# Side-chain changes in an antibody Fv against a PemK/MazF family toxin

The target is a PemK/MazF family toxin from a type II toxin-antitoxin system of Planctomycetota.

Target sequence: MPSTTTCKTGDVVLVRFPFTDLTTHKRRPVLVVSPNEFSARHGDIVIVPLTSRAQGREFQLDKWREAGLINPTWLKALIATVAESLVEKRLGSLHPKDEGKVASVLGTLIEAKFIG

Starting Fv: VH: QVQLVESGGGSVQPGRSLRLSCEASGFSISGYVMHWVRQPPGKGLEWVSSINMYGDVTAYADSVKGRFTISRDNARNSLYLQMNSLRLEDTAFYYCAKLLLRYSPSGRARDYWGQGTLVTVSS VL: QSVLTQPPSASGTPGQRVTISCSGSSSDFEDYLIYWYQQLPGTAPKLLIYRNNNRPSGVPDRFSGSRSGTSASLAISGLRSEDEADYYCAASDKYDANDLVFGTGTKVTVL

Here is the predicted structure of the unmutated complex.
């Protein structure tokens, strides 16, 4: 359906989070790291948030422009699951040259023995 | 040295189609989001459509959604607007533009606009 | 983003300061970056201010942008006859370079 955003692995998307008061939403760009079949089965996506607030160099996307972002952008060292229905729009896709940085960040968040 | 040149405008009856072209020189469009902006004669500016550097993310003003299709050919350094089911209210000058909407380090922040091509829809 | 409202006209004498407002109607206004364009008669628009308050190279510092709440302003200090033009604000999503809305436009007259 054209009006429903279907997210794919590597998509850079804008998500809307409700505030704790449930009357306002905060918009945040995120990277989809879940497999396509996860989204299809669960209606959820696993994401790494993106920020324009400078972090360490190892978190900085080299190709943020090519990914559809408007500022120099860093990965946050954080992983979350969100409902796909919270996705507002797709901004672009992660550039292949930045995949190694994403893999490194995820490796700091998940112990290797828990990955199959 | 940078130039954007629109073509393909003209007079047509309502319900017909036109295809606008924009040829860029002096820079490569492949690194940029490109835009169409229109201006009815004697009236204000209206954003029409945009397309990202790869052509896989597009956006349209509500007034043209479903009727207009933006596309690009980076190898030919060209931007296009296919306008179907034209209406009287589509009459305007159509500008091709590279807009400065992303962060740019100091000194070289510029937008680029063509001179426009006139589309007139009248019976 | 729904509508960016500007006064239809503004005027001043040479040397005076002219201010043009640009008003959004939504609490989402803080999610946008504001741009200002000058359009001289018979020409394409020209960028004066990008991302709220930045001047491109070649734009005189007598042009300045500011914003507060759901409103933004362009100020032209030291008004000159060549400043007689139409001025448009525009709003772009601070996360998405594929989204843009123009304001209603203001004709500036130099008396």
């Amino acid at each position: 359906m054209p009006s429903t955003t279907t997210c794919k692995t590597g998509d850079v998307v804008l998500v809307r989070f409700p505030f704790t008061d449930l009357t306002t939403h905060k918009r945040r760009p995120v990277l989809v790291v879940s497999p396509n079949e996860f989204s299809a089965r669960h209606g959820d996506i696993v994401i790494v948030p993106l920020t324009s607030r400078a972090q360490g160099r190892e978190f900085q996307l080299d190709k943020w422009r090519e990914a559809g972002l408007i500022n120099p952008t860093w990965l946050k060292a954080l992983i979350a699951t969100v409902a796909e229905s919270l996705v507002e729009k797709r901004l672009g896709s992660l550039h292949p040259k930045d995949e190694g940085k994403v893999a490194s960040v995820l490796g700091t968040l998940i112990e290797a023995k828990f990955i199959g | 040295q940078v130039q954007l040149v629109e073509s393909g405008g003209g007079s047509v009856q309502p319900g017909r189609s036109l295809r606008l072209s924009c040829e860029a020189s002096g820079f490569s469009i492949s690194g940029y989001v490109m835009h169409w902006v229109r201006q009815p004669p004697g009236k204000g500016l209206e954003w029409v459509s945009s397309i990202n550097m790869y052509g896989d993310v597009t956006a349209y003003a509500d007034s043209v959604k479903g009727r207009f299709t933006i596309s690009r050919d980076n190898a030919r350094n060209s931007l296009y607007l296919q306008m179907n089911s034209l209406r009287l209210e589509d009459t305007a000058f159509y500008y091709c533009a590279k807009l400065l909407l992303r962060y740019s380090p100091s000194g070289r922040a510029r937008d680029y606009w063509g001179q426009g091509t006139l589309v007139t829809v009248s019976s | 983003q729904s509508v960016l409202t500007q006064p239809p006209s503004a005027s001043g004498t040479p040397g005076q300061r002219v201010t043009i407002s640009c008003s959004g109607s939504s609490s989402d206004f803080e999610d946008y970056l504001i741009y200002w364009y000058q359009q001289l008669p018979g020409t394409a628009p020209k960028l004066l201010i990008y991302r709220n308050n930045n001047r491109p190279s070649g734009v005189p510092d007598r042009f300045s942008g500011s914003r507060s709440g759901t409103s933004a302003s362009l100020a032209i200090s030291g008004l000159r006859s060549e400043d007689e033009a139409d001025y448009y604000c525009a709003a772009s999503d601070k996360y998405d370079a594929n989204d843009l809305v123009f304001g209603t436009g203001t004709k500036v007259t130099v008396l």

The site spans a helical stretch (W64 to E66), the loop that follows it (G68 to P72), and strand residues that include L14, R27, P29 and K89 to G92. Binder residues are always marked heavy or light, and unmarked residues belong to the target. Numbering is sequential along each chain and follows no antibody scheme.

All structures and effects on binding come from computation, not experiment. Each mutant is built from, and compared with, the parent sequence, meaning the best design at that point.

## Heavy Y32W + light D96N + light D99T

In CDR-L3, light D96 and light D99 both form salt bridges with K89, and light D96 also lies against L91. Heavy Y32, in CDR-H1, has no stable contact. The predicted effect of these changes on affinity is severely detrimental.

The mutant cannot be placed reliably on the target, so its contacts are unknown. Removing both charges that face K89 is a plausible cause, although the bulkier tryptophan may contribute.

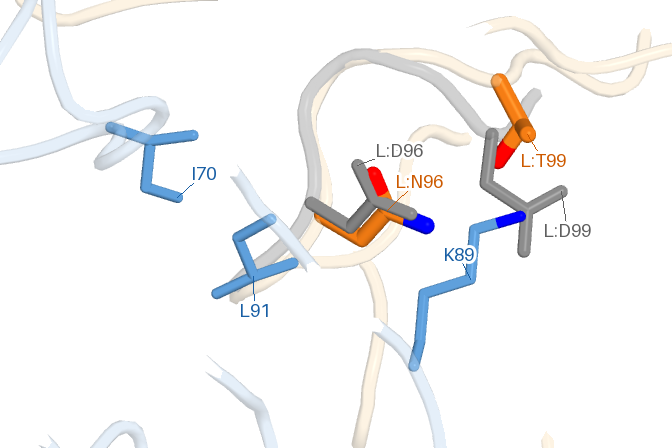
Light D96N and light D99T near I70, K89 and L91, with old side chains in gray, new ones in orange and target residues in blue. The close-ups each come from a single predicted structure, whose polar contacts are dashed; the text counts only contacts that most of the models share.

## Heavy V57I

Heavy V57, in CDR-H2, only grazes R90, L91 and G92. Compared with the parent sequence, isoleucine here produces tighter predicted binding, and the change is carried forward.

Heavy I57 packs against R90 and L91, while heavy Y54 gains a hydrogen bond to the E66 backbone. The extra carbon probably fills space that valine leaves open beside the strand.

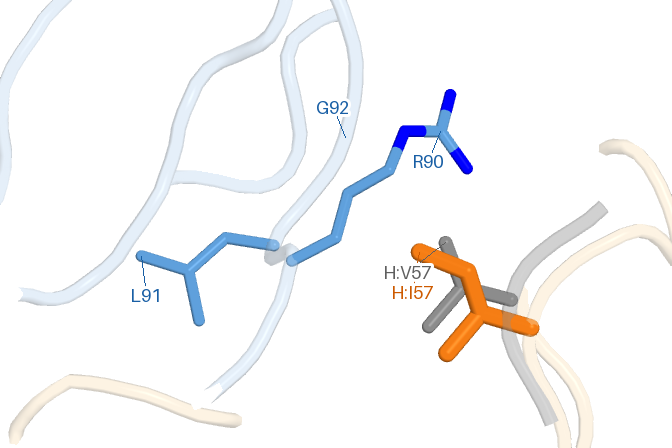
Heavy V57I beside R90, L91 and G92.

## Heavy M53T + heavy Y54F + heavy R102G

In CDR-H2, heavy M53 rests on E66 and heavy Y54 hydrogen-bonds to its backbone. Heavy R102, in CDR-H3, bonds to the R65 backbone and lies against R65 and I70. Put simply, these changes are expected to make the binder hold less tightly.

Heavy T53 and heavy F54 still engage E66, but heavy G102 scarcely reaches the target. Heavy Y103 loses its contacts with I70 and P72, and light R51 its bond to N71. Glycine may leave CDR-H3 too flexible to stay seated.

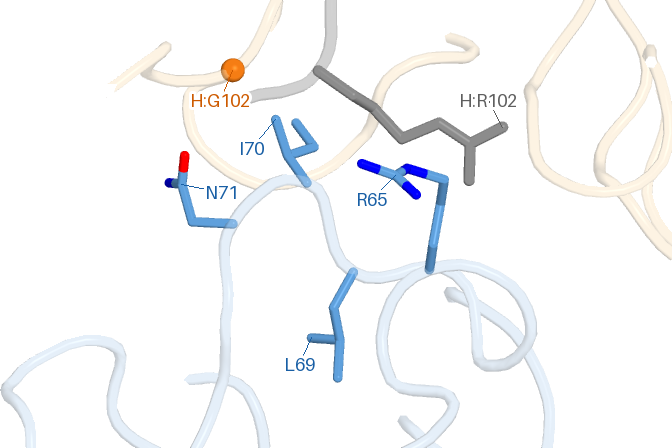
Heavy R102G with R65, L69, I70 and N71.

## Heavy R102K + light D93L

Heavy R102 contacts R65 and I70, while light D93, in CDR-L3, forms a salt bridge with R27 near the like-charged E88. Modelled in complex with the target, this mutant appears a much weaker binder.

Heavy K102 keeps the backbone bond and the contact with I70. Light L93 touches R27 but cannot pair with its charge, and light Y95 loses its bond to the R27 backbone. Disruption around R27 seems the likelier cause, despite a new salt bridge from light D28.

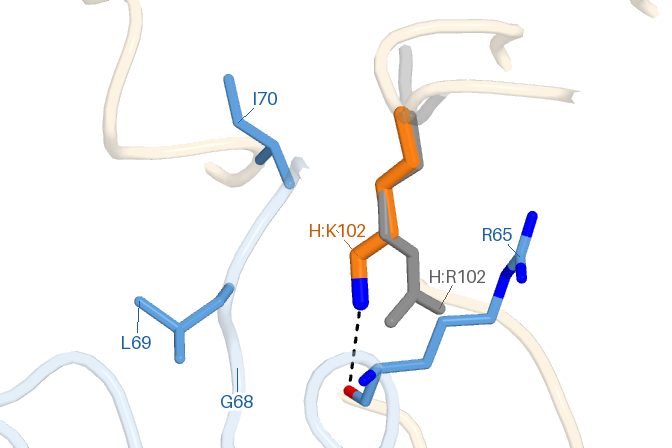
Heavy R102K with R65, G68, L69 and I70.

## Heavy D56S + heavy R102F + light R51P

Heavy D56, in CDR-H2, pairs with R90, heavy R102 bonds to the R65 backbone, and light R51, in CDR-L2, hydrogen-bonds to N71. With these changes in place, predicted binding is far weaker than for the parent sequence.

Serine hardly meets R90, phenylalanine merely leans on R65, and proline makes no lasting contact. The combined loss of polar interactions probably explains the result, though their shares cannot be separated.

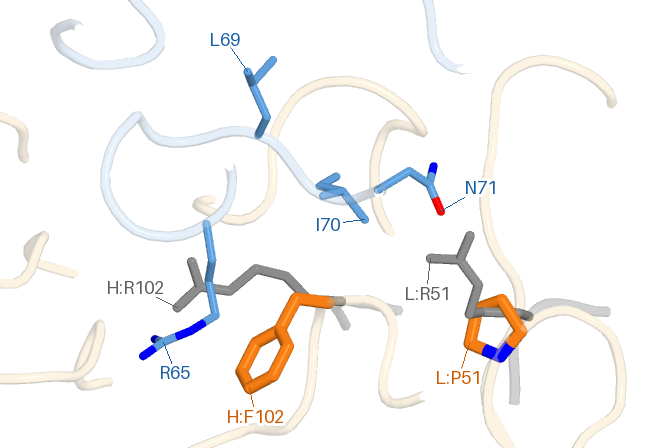
Heavy R102F and light R51P with R65, L69, I70 and N71.

## Heavy Y54V + heavy Y103R

Heavy Y54 bonds to the E66 backbone. Heavy Y103, in CDR-H3, rests on P72 and shares a main-chain hydrogen bond with I70. The computed verdict on this pair is worse binding.

Heavy R103 preserves both contacts, although heavy R102 shifts toward the G68 and L69 backbone. Heavy V54 no longer reaches the target. Either the lost E66 contact or the added positive charge could be responsible.

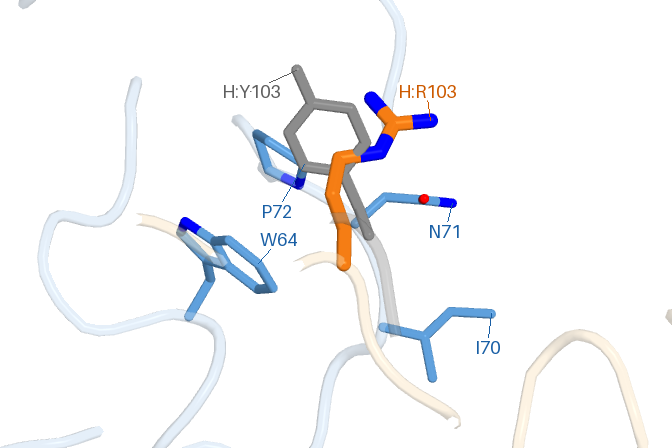
Heavy Y103R with W64, I70, N71 and P72.

## Heavy Y103R + light D31Y

The same change over I70 and P72 now accompanies one at light D31, a CDR-L1 residue salt-bridged to R27. The expected effect on affinity is strongly detrimental.

Heavy R103 again keeps its contacts, while heavy R102 stops packing against R65. Light Y31 touches R27 without offering a countercharge, which suggests that packing is a poor substitute for an acid there.

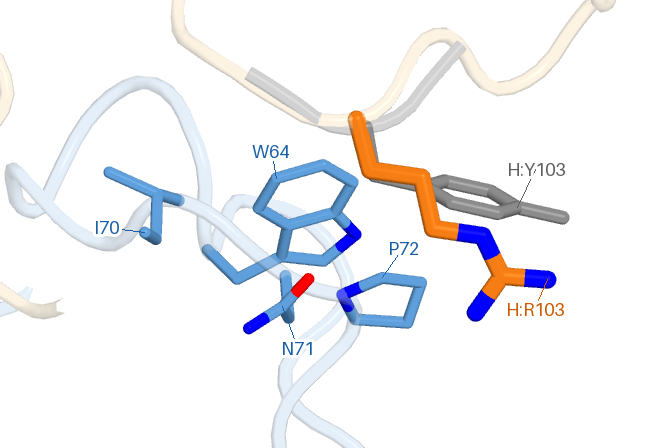
Heavy Y103R beside W64 and the I70 to P72 segment.

## Heavy Y54R + heavy R102E + light D31T

Heavy Y54 bonds to the E66 backbone, heavy R102 sits close to the like-charged R65, and light D31 pairs with R27. Relative to the parent sequence, the mutant gives looser predicted binding.

Heavy E102 forms a salt bridge with R65 but lacks the backbone bond. Heavy R54 only brushes S93, as light T31 does R27. The new charge pair apparently fails to offset these losses.

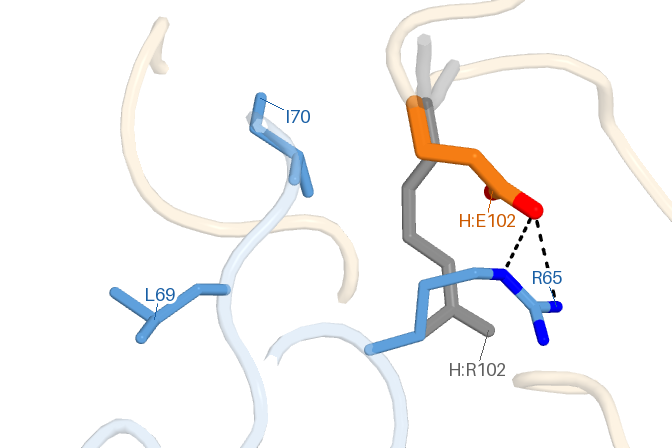
Heavy R102E with R65, L69 and I70.

## Heavy Y103F + light K94L

Heavy Y103 contacts I70 and P72, whereas light K94, in CDR-L3, only skims I70 and N71. In short, the changes make the modelled binder hold much less tightly.

Heavy F103 retains the contacts and adds W64, light L94 remains peripheral, and heavy R102 loses its packing against R65. These small differences do not explain so large a drop.

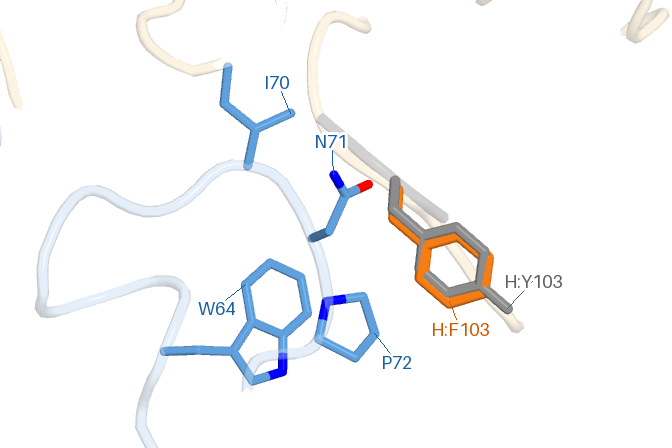
Heavy Y103F with W64, I70, N71 and P72.

## Heavy R102Q + light A97P

Heavy R102 bonds to the R65 backbone while bringing two positive charges together. Light A97, in CDR-L3, lies against I70. In the modelled complex this mutant appears a stronger binder, and both changes enter the parent sequence.

Heavy Q102 hydrogen-bonds to the R65 side chain and to the backbone of R65 and L69. Light P97 keeps the I70 contact, and heavy Y103 now reaches W64. Glutamine plausibly supplies hydrogen bonds without repulsion, and proline may stiffen its loop, but neither is tested alone.

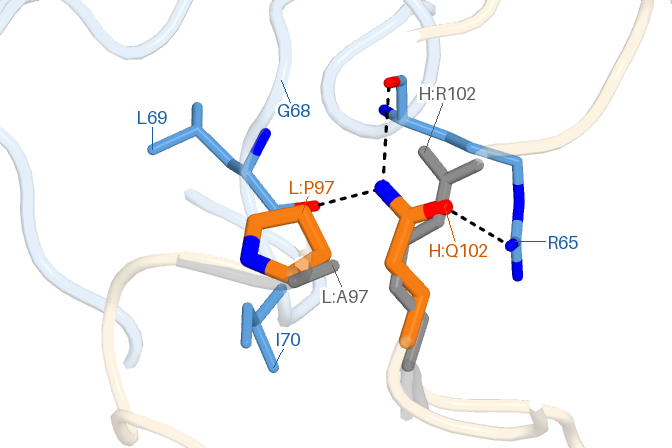
Heavy R102Q and light A97P with R65, G68, L69 and I70.

## Heavy D56S + heavy Q102Y

Heavy D56 pairs with R90, and heavy Q102 hydrogen-bonds to R65 and L69. With both replaced, computed binding is weaker than for the parent sequence.

Serine again loses the salt bridge. Heavy Y102 covers R65, L69 and I70 without bonding to them, and heavy Y103 leaves W64. Gains elsewhere, including a salt bridge from light D99 to K89, seem insufficient to replace the lost polar contacts.

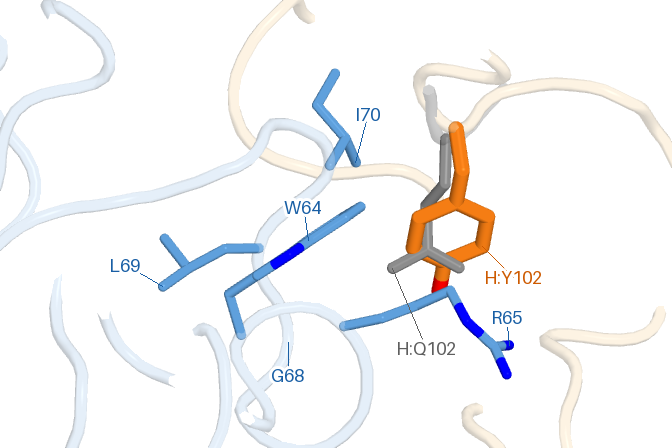
Heavy Q102Y with W64, R65, G68, L69 and I70.

## Heavy I57Q

Heavy I57 sits against R90 and L91. For glutamine at this position, the prediction is far worse binding.

Heavy Q57 hydrogen-bonds to R90 and to the backbone of R90 and G92, but gives up L91. Heavy Y54 trades its E66 bond for packing. Together with the valine comparison, this suggests that the position needs nonpolar bulk. An amide must shed water to enter an interface, and new hydrogen bonds do not always repay that cost.

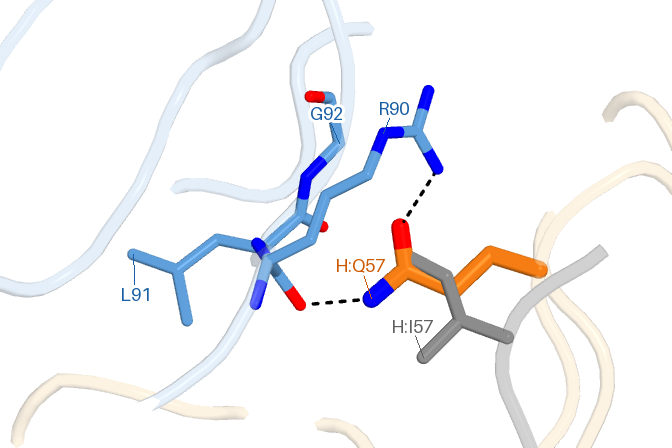
Heavy I57Q beside R90, L91 and G92.

## Heavy M53T + heavy Y54F + heavy Q102G

Heavy M53 rests on R65 and E66, heavy Y54 bonds to the E66 backbone, and heavy Q102 bonds to R65 and L69. Simply stated, the changes loosen the predicted grip on the target.

As in the earlier background, threonine and phenylalanine stay on E66, glycine makes little contact, and heavy Y103 loses I70 and P72, here along with W64. The repetition suggests that a side chain at heavy position 102 helps to position its neighbour.

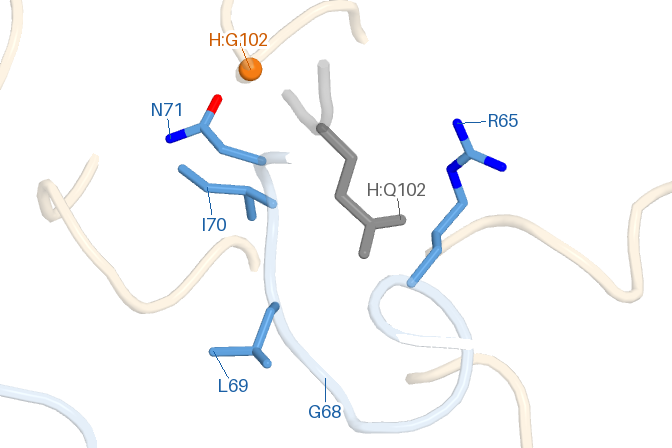
Heavy Q102G with R65 and the G68 to N71 segment.

## Heavy G31D + heavy R108N + light K94E

Heavy G31 (CDR-H1) and heavy R108 (CDR-H3) have no persistent target contact, and light K94 only grazes I70. The computed effect on affinity is highly detrimental.

Heavy D31 gains a backbone hydrogen bond to R65, the other new residues remain marginal, and heavy Q102 loses its bond to the R65 side chain. The contacts hardly account for the size of the loss. Both mutants that replace light K94 fare very poorly, so it may have an indirect role.

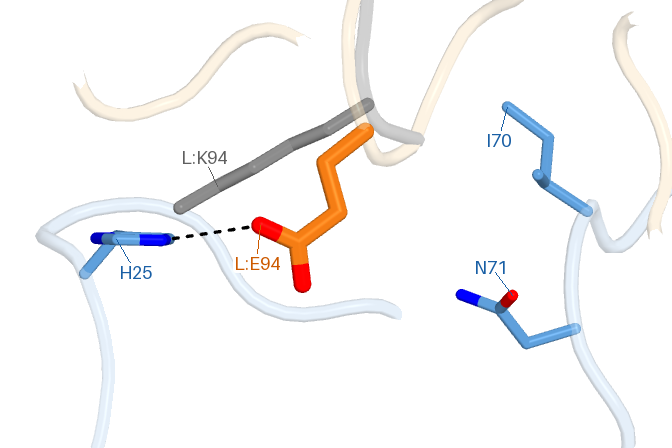
Light K94E with H25, I70 and N71.

## Heavy G31S + light L33I + light N98Y

None of heavy G31, light L33 (CDR-L1) and light N98 (CDR-L3) contacts the target consistently. With these changes in place, predicted binding is stronger than for the parent sequence, and all three are kept.

Light Y98 lies against L91 and hydrogen-bonds to its backbone, whereas heavy S31 only brushes R65 and light I33 makes no stable contact. Light P97 gains G68, and heavy Y54 trades its E66 bond for packing. Heavy Q102 loses its bond to the R65 side chain, and light D96 leaves L91. The tyrosine offers the most visible explanation, but its contribution is not isolated.

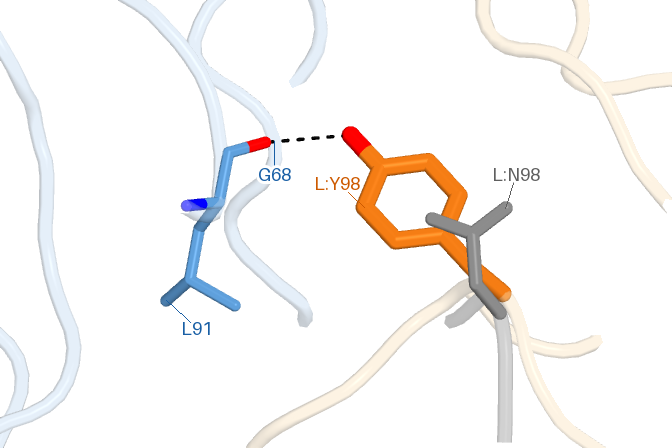
Light N98Y with G68 and L91.

## Heavy G31S + heavy V57I + heavy R102Q + light L33I + light A97P + light N98Y

These accumulated changes give the best design overall. It is predicted to bind far better than the starting Fv, and its interface is modelled with confidence.

Final Fv: VH: QVQLVESGGGSVQPGRSLRLSCEASGFSISSYVMHWVRQPPGKGLEWVSSINMYGDITAYADSVKGRFTISRDNARNSLYLQMNSLRLEDTAFYYCAKLLLQYSPSGRARDYWGQGTLVTVSS VL: QSVLTQPPSASGTPGQRVTISCSGSSSDFEDYIIYWYQQLPGTAPKLLIYRNNNRPSGVPDRFSGSRSGTSASLAISGLRSEDEADYYCAASDKYDPYDLVFGTGTKVTVL

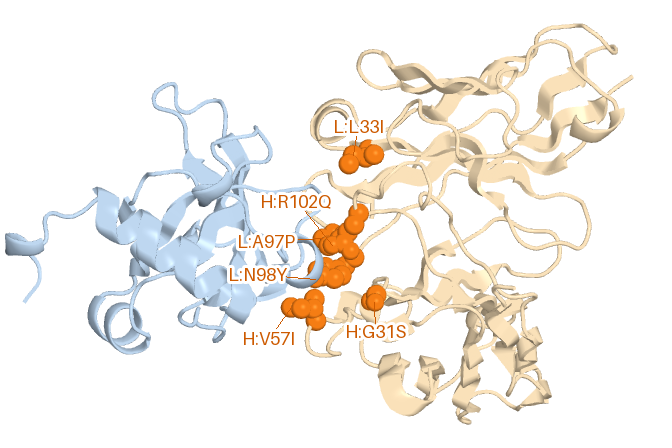
The final complex, with the target in pale blue, the binder in pale orange and side chains that differ from the start as orange spheres.

The predictions favor acidic side chains opposite the target's basic strand residues: light D31 and light D93 at R27, light D96 and light D99 at K89, and heavy D56 at R90. Every mutant that removes one fares worse, although always alongside other changes.

They also favor nonpolar or aromatic bulk along these strands. The clearest case is isoleucine at heavy position 57, against R90 and L91. Light Y98 adds contact with L91, and light Y95, which is never varied, covers L14, R27 and P29.

At the helix and loop, the preferred design has a neutral hydrogen-bonding glutamine at heavy position 102, with heavy Y103 against W64 and P72. Heavy M53 and heavy Y54 cover R65 and E66, light P97 meets G68 and I70, and light R51 bonds to N71.

The predictions argue against a polar amide at heavy position 57 and, less directly, against glycine or aromatic residues at heavy position 102, replacing light K94, or trading an established salt bridge for packing alone.